Engineer: The target is the Pseudomonas UPF0125 protein VP02_09020, with this sequence: MIEIEVVYAAVDRQVLRACVVQEGTSVRAALVASGIADAFPELDLATCPVGIFGKQVADPERQVVQAADRLEIYRPLLADPKEIRRLRAAKAAQARQLEQ

The starting minibinder is: SEEEEAALQAVVEQVLNFIRRAKKSPRLMIAEAGQMAYFLKNLKGFIELAKELGISPEGLEEAYEELKETYEEAEEAEKEAAAQ

Backbone model:
């Protein structure tokens, strides 16, 4: 069993939860086990971006937590640059079809 | 396009509002430092996107610089607290 922390800073308050999980627990599973969603029911723990000590975890489903890790739940930006580029490319392709 | 500009402006406003909230107290600035780093990394992608789209990146660049300065203040405050 190892001890970790989970933190989320909402607009009006910050909550930090210490919890104990088995060795081999994934980052995503540790978020769920922490109970932090009880304080913030709006959080989607299945999809939220998460980091450890200021570095985003690329694959929270697979990465395993270590003792004394602090999991940080981040708020995403409102737009995605990859999606904006995809929309531009699709619009350009549509315009070329209409010219034929 | 108007849609592309609106999306970029929404990101600018989101970051500026976040900075205002974080600056309300030194404790919030320290607590939000990881969030600031996450936003800084992602804002670089939006600045490049604006240039590709032919949209002025000025608002994004200003938000980035303000956020970077705020992040540095948060790190300095955390280091000073730890040294006591």
């Amino acid at each position: 069993m190892i001890e970790i922390e989970v933190v989320y800073a909402a607009v009006d308050r910050q909550v930090l939860r210490a919890c104990v999980v088995q060795e081999g627990t994934s980052v995503r599973a540790a978020l769920v086990a922490s109970g932090i969603a009880d304080a913030f029911p709006e959080l989607d723990l299945a999809t939220c971006p998460v980091g450890i000590f200021g570095k985003q975890v690329a694959d929270p489903e697979r990465q395993v937590v270590q003792a004394a890790d602090r999991l940080e739940i981040y708020r995403p930006l409102l737009a995605d640059p990859k999606e904006i580029r995809r929309l531009r490319a699709a619009k350009a392709a549509q315009a070329r079809q209409l010219e034929q | 396009s108007e849609e592309e500009e609106a999306a970029l402006q929404a990101v600018v406003e989101q970051v500026l509002n976040f900075i205002r909230r974080a600056k309300k107290s030194p404790r919030l600035m320290i607590a939000e430092a990881g969030q600031m780093a996450y936003f800084l990394k992602n804002l670089k992608g939006f600045i490049e996107l604006a240039k590709e789209l032919g949209i002025s990146p000025e608002g994004l660049e200003e938000a980035y610089e303000e956020l970077k300065e705020t992040y540095e203040e948060a790190e300095e405050a955390e280091k000073e607290a730890a040294a006591q």

Analyst: All structures and outcomes here are computed predictions, not laboratory measurements.

Engineer: Should the binder's F18K+L53A variant bind worse than the starting design?

Analyst: Yes, it is predicted to bind worse, so the start remains the parent. F18, on helix 1, grazes target R75, and L53, on helix 2, rests against target R88. The variant has no reliable pose, so neither substitution can be singled out.

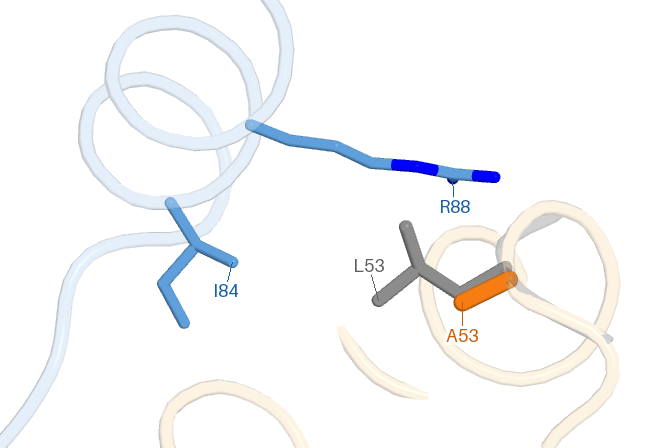
L53A near target I84 and R88, with the old side chain gray, the new one orange and target residues blue. Here and below, any dashes link polar atoms that lie close in one sampled model; the text counts only contacts that most of the models share.

Engineer: Tell me plainly whether Q14W+E32Q helps or harms binding.

Analyst: Neither, in the prediction. Binder Q14 hydrogen-bonds to the backbone of target P76 and L78; tryptophan bonds to that of target V11 instead. Position 32 trades a salt bridge with target R75 for a hydrogen bond to target Q14. The pose shifts, and new contacts may offset the losses. The parent stays.

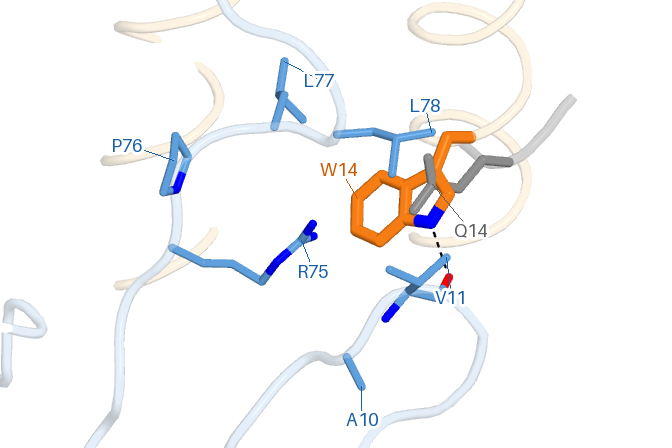
Q14W with target V11, P76, L77 and L78.

Engineer: With L53H, does the binder become less sticky?

Analyst: No, it is modelled as about equally sticky, and is not kept. Histidine lies against target R88 as leucine does, suggesting some freedom at this position.

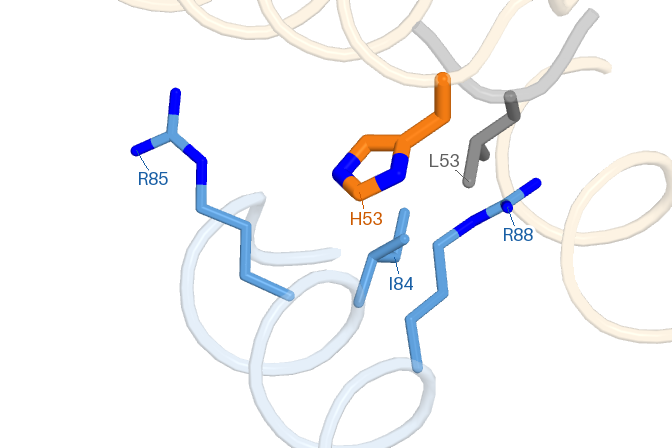
L53H beside target I84, R85 and R88.

Engineer: Should Q35T+F39L bind worse than the parent?

Analyst: Yes, predicted binding is worse. On helix 2, Q35 lies against target Y74 and R75 and hydrogen-bonds to the R75 backbone, while F39 meets target L77. Threonine may be too short for that bond, though no dependable pose confirms this.

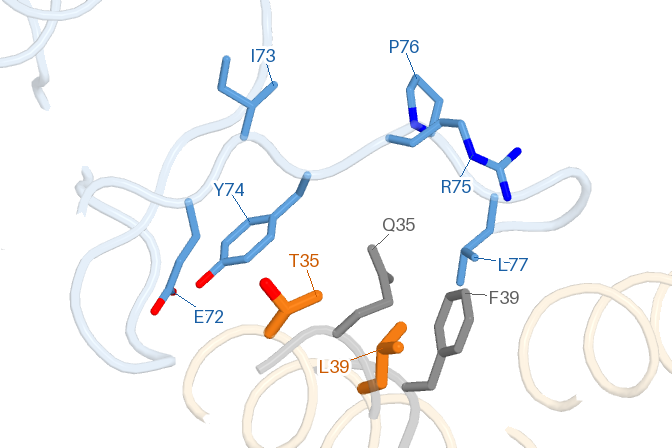
Q35T+F39L near target Y74, R75 and L77.

Engineer: Does R21N+F46A help or harm?

Analyst: Neither, by the prediction, so the parent stands. R21, on helix 1, contacts target V11, and F46, on helix 2, spans target L77, A79, D80 and P81. Their replacements only brush target V11 and P81, while binder F18 settles against target R75. Neither large side chain seems essential.

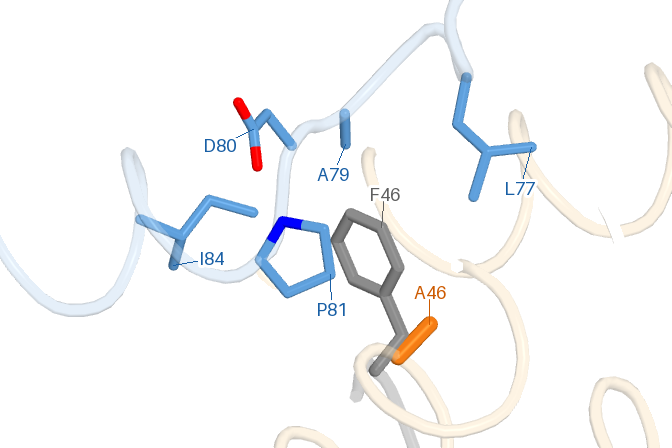
F46A with target L77, A79, D80 and P81.

Engineer: Does Q35N+Y38M make the binder less sticky?

Analyst: Yes, it is predicted to be far less sticky. This shortens the amide that reaches the target R75 backbone and removes the ring lying against target P49, Q56 and Y74. Either loss could matter, but the variant cannot be placed with confidence.

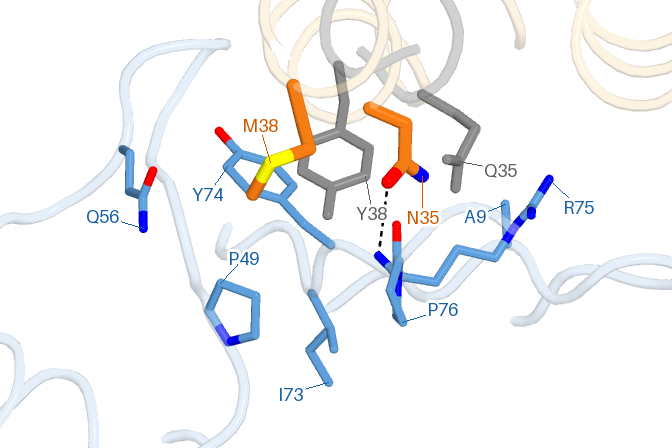
Q35N+Y38M near target P49, Q56, Y74 and R75.

Engineer: Would you expect A10L+Q14P to bind worse than the parent?

Analyst: Yes, worse binding is expected. Binder A10 only skims target L78, but binder Q14 bonds to the target backbone. Proline cannot make those side-chain bonds and may distort helix 1. Without a trustworthy pose, that remains an inference.

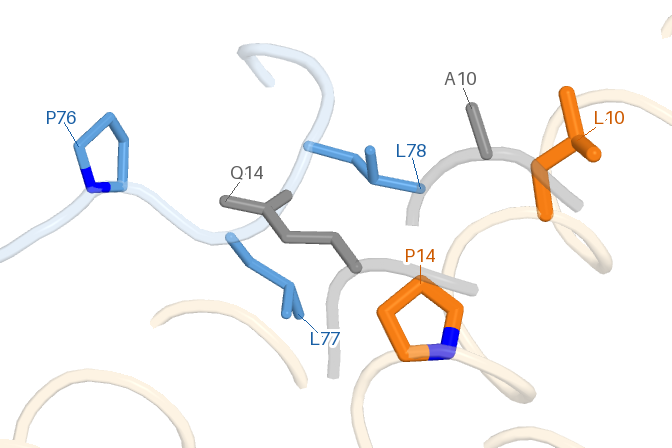
A10L+Q14P beside target P76, L77 and L78.

Engineer: Is F39Y a help or a harm?

Analyst: Neither, really, as modelled, and it is not adopted. Tyrosine keeps the contact with target L77 and adds a hydrogen bond to the target R75 backbone. That bond may merely repay the cost of taking the hydroxyl out of water.

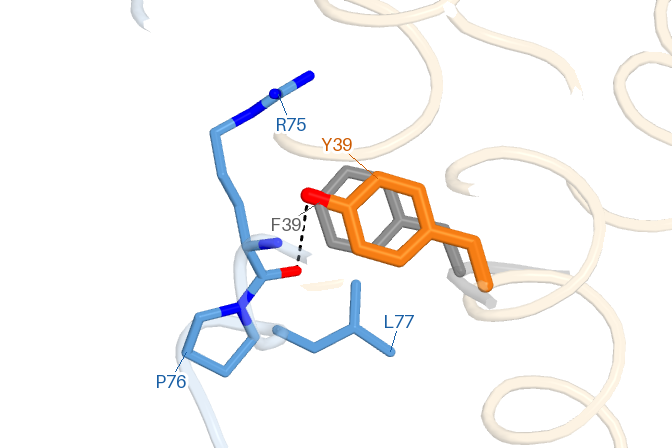
F39Y with target R75, P76 and L77.

Engineer: With A31T+Q35W, is the binder less sticky?

Analyst: Yes, less sticky in the prediction. A31, on helix 2, hardly reaches target Q14, and the variant's placement is uncertain. Tryptophan removes the Q35 amide, as do the other substitutions there, which suggests glutamine's reach and hydrogen bonding matter.

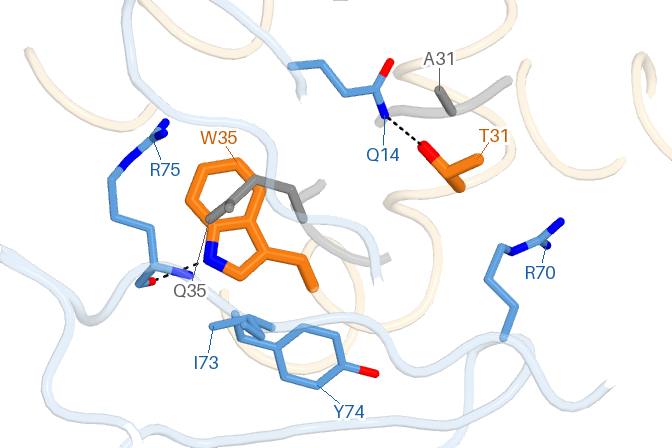
A31T+Q35W near target Q14, Y74 and R75.

Engineer: Should F46L bind worse than the parent?

Analyst: No, it is predicted to bind better and becomes the parent. Leucine keeps target D80 and P81 but gives up L77 and A79. Meanwhile, binder L8, V11 and L43 gain contacts with target I84, L78 and L77, respectively. A medium-sized side chain may let the helices settle while retaining packing that alanine loses.

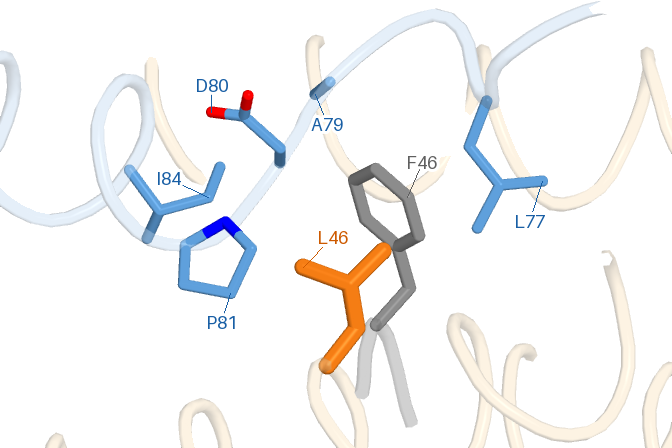
F46L with target L77, A79, D80, P81 and I84.

Engineer: Plainly, does A7W+Q14V help or harm?

Analyst: It harms predicted binding. W7, on helix 1, meets target I84, but binder L8 loses that contact. V14 cannot form glutamine's bonds to the target backbone, and binder E32 loses its salt bridge with target R75. Either substitution could be responsible.

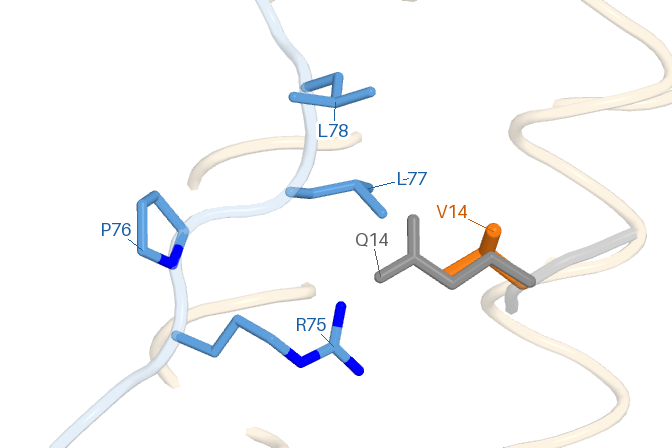
Q14V beside target R75, P76, L77 and L78.

Engineer: Does L28I+F39T leave the binder less sticky?

Analyst: No, it is computed to be stickier, and both substitutions join the parent. Position 28, on helix 2, has no consistent target contact before or after, and T39 only grazes target L77, where phenylalanine packs. The contacts do not explain the gain.

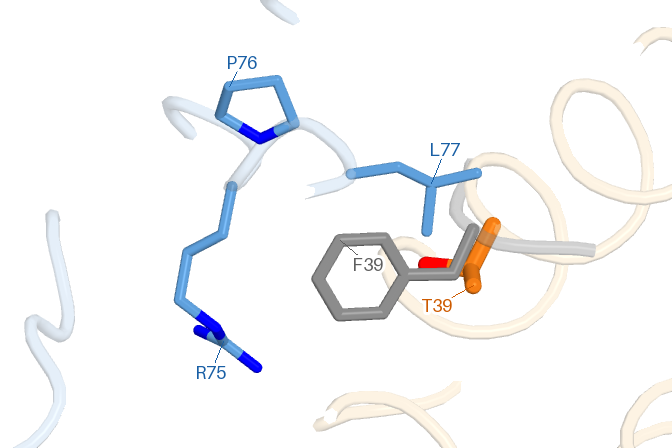
F39T near target R75, P76 and L77.

Engineer: Should E4D bind worse than this parent?

Analyst: Yes, the prediction is worse. E4, early in helix 1, lies along target R88, forming a salt bridge and a hydrogen bond to its backbone. Aspartate only brushes target I84, and binder L8, L46 and L53 also lose contacts. The charge is unchanged, so shorter reach is the likely cause.

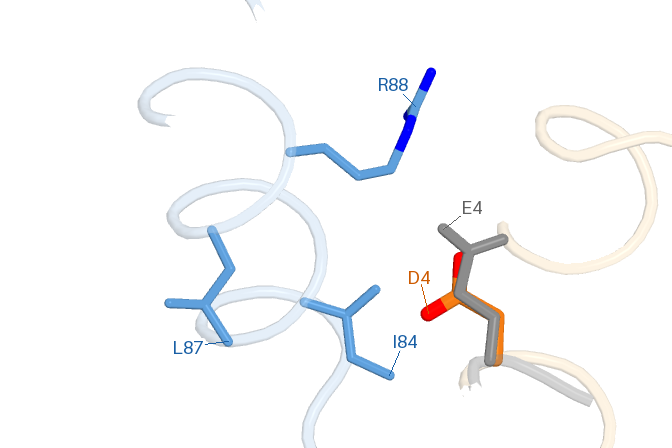
E4D with target I84, L87 and R88.

Engineer: Tell me whether E32V+N42Q helps or harms.

Analyst: It helps predicted binding, and both are carried forward. V32 exchanges the salt bridge with target R75 for packing against target Q14. Q42, on helix 2, still touches target L77 and now hydrogen-bonds to its backbone, plausibly through its extra length. Binder F18, R21 and I28 also gain target A9, D12 and Q14, respectively. The credit cannot be divided.

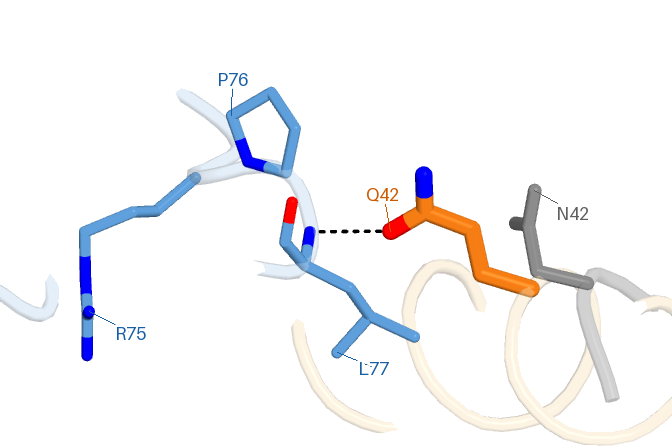
N42Q beside target R75, P76 and L77.

Engineer: With Q42Y+L46F, does the binder become less sticky?

Analyst: Yes, far less sticky, as modelled. Y42 loses the bond to the target L77 backbone. F46 touches more of the target than leucine, yet binder S1 and L8 lose target K91 and I84, and E4 loses its bond to the target R88 backbone. The bulky rings may unseat helix 1.

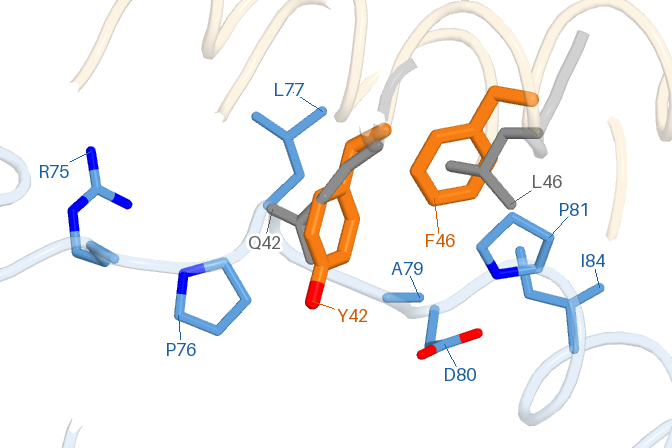
Q42Y+L46F near target L77, A79, D80, P81 and I84.

Engineer: Should E4Q+V11W bind worse than the parent?

Analyst: Yes, far worse binding is predicted. Neutral Q4 touches target L87 instead of pairing with R88. Binder V11 fits against target L77 and A79, whereas tryptophan reaches L77, I84 and L87. Binder Q14 also loses its bond to target P76. Lost charge and added bulk may both contribute.

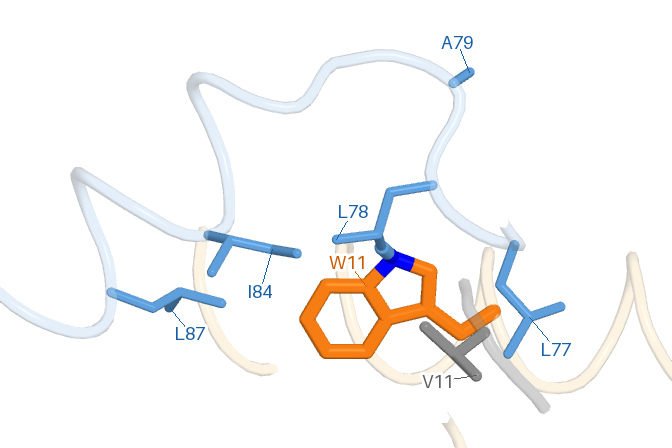
V11W with target L77, A79, I84 and L87.

Engineer: Does A10V+I28T help or harm?

Analyst: It greatly harms predicted binding. Position 10 loses its faint touch on target L78, while T28 meets target Q14 as isoleucine does. Farther off, binder S1 loses target K91, and E4 loses its packing and backbone bond with target R88. The local contacts do not explain so large a drop.

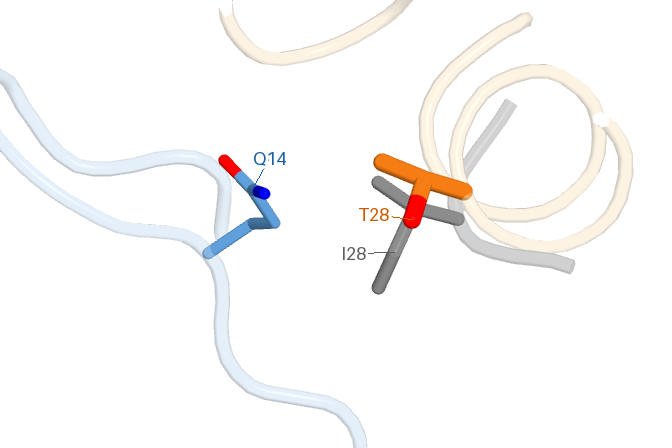
I28T beside target Q14.

Engineer: Which design comes out best overall?

Analyst: The one carrying L28I+E32V+F39T+N42Q+F46L, which has a confidently modelled interface and is predicted to bind far better than the start: SEEEEAALQAVVEQVLNFIRRAKKSPRIMIAVAGQMAYTLKQLKGLIELAKELGISPEGLEEAYEELKETYEEAEEAEKEAAAQ

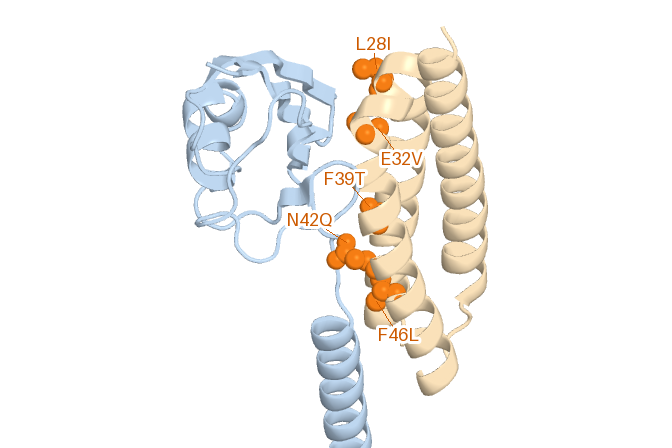
The whole final complex, with the target pale blue, the binder pale orange and side chains that differ from the start as orange spheres.

Engineer: What does this target want from a binder?

Analyst: The predictions favor glutamines at binder positions 14, 35 and 42, hydrogen-bonding to the target backbone from R75 to L78, although no variant changes one alone. They favor moderate hydrophobic side chains nearby: binder V11 and L43 against target L77, L8 against target I84, and L46 and L49 against target P81. Binder Y38 supplies a ring against target P49 and Y74. Long charged side chains complete the interface, with binder E4, E52 and R21 pairing with target R88, R85 and D12, respectively.

They disfavor shortening binder E4 and prefer leucine to phenylalanine at 46. Paired substitutions also caution against replacing Q35, placing proline or valine at 14, adding large rings at 11 or 42, and combining A10V with I28T. Reach and fit appear to matter more than bulk.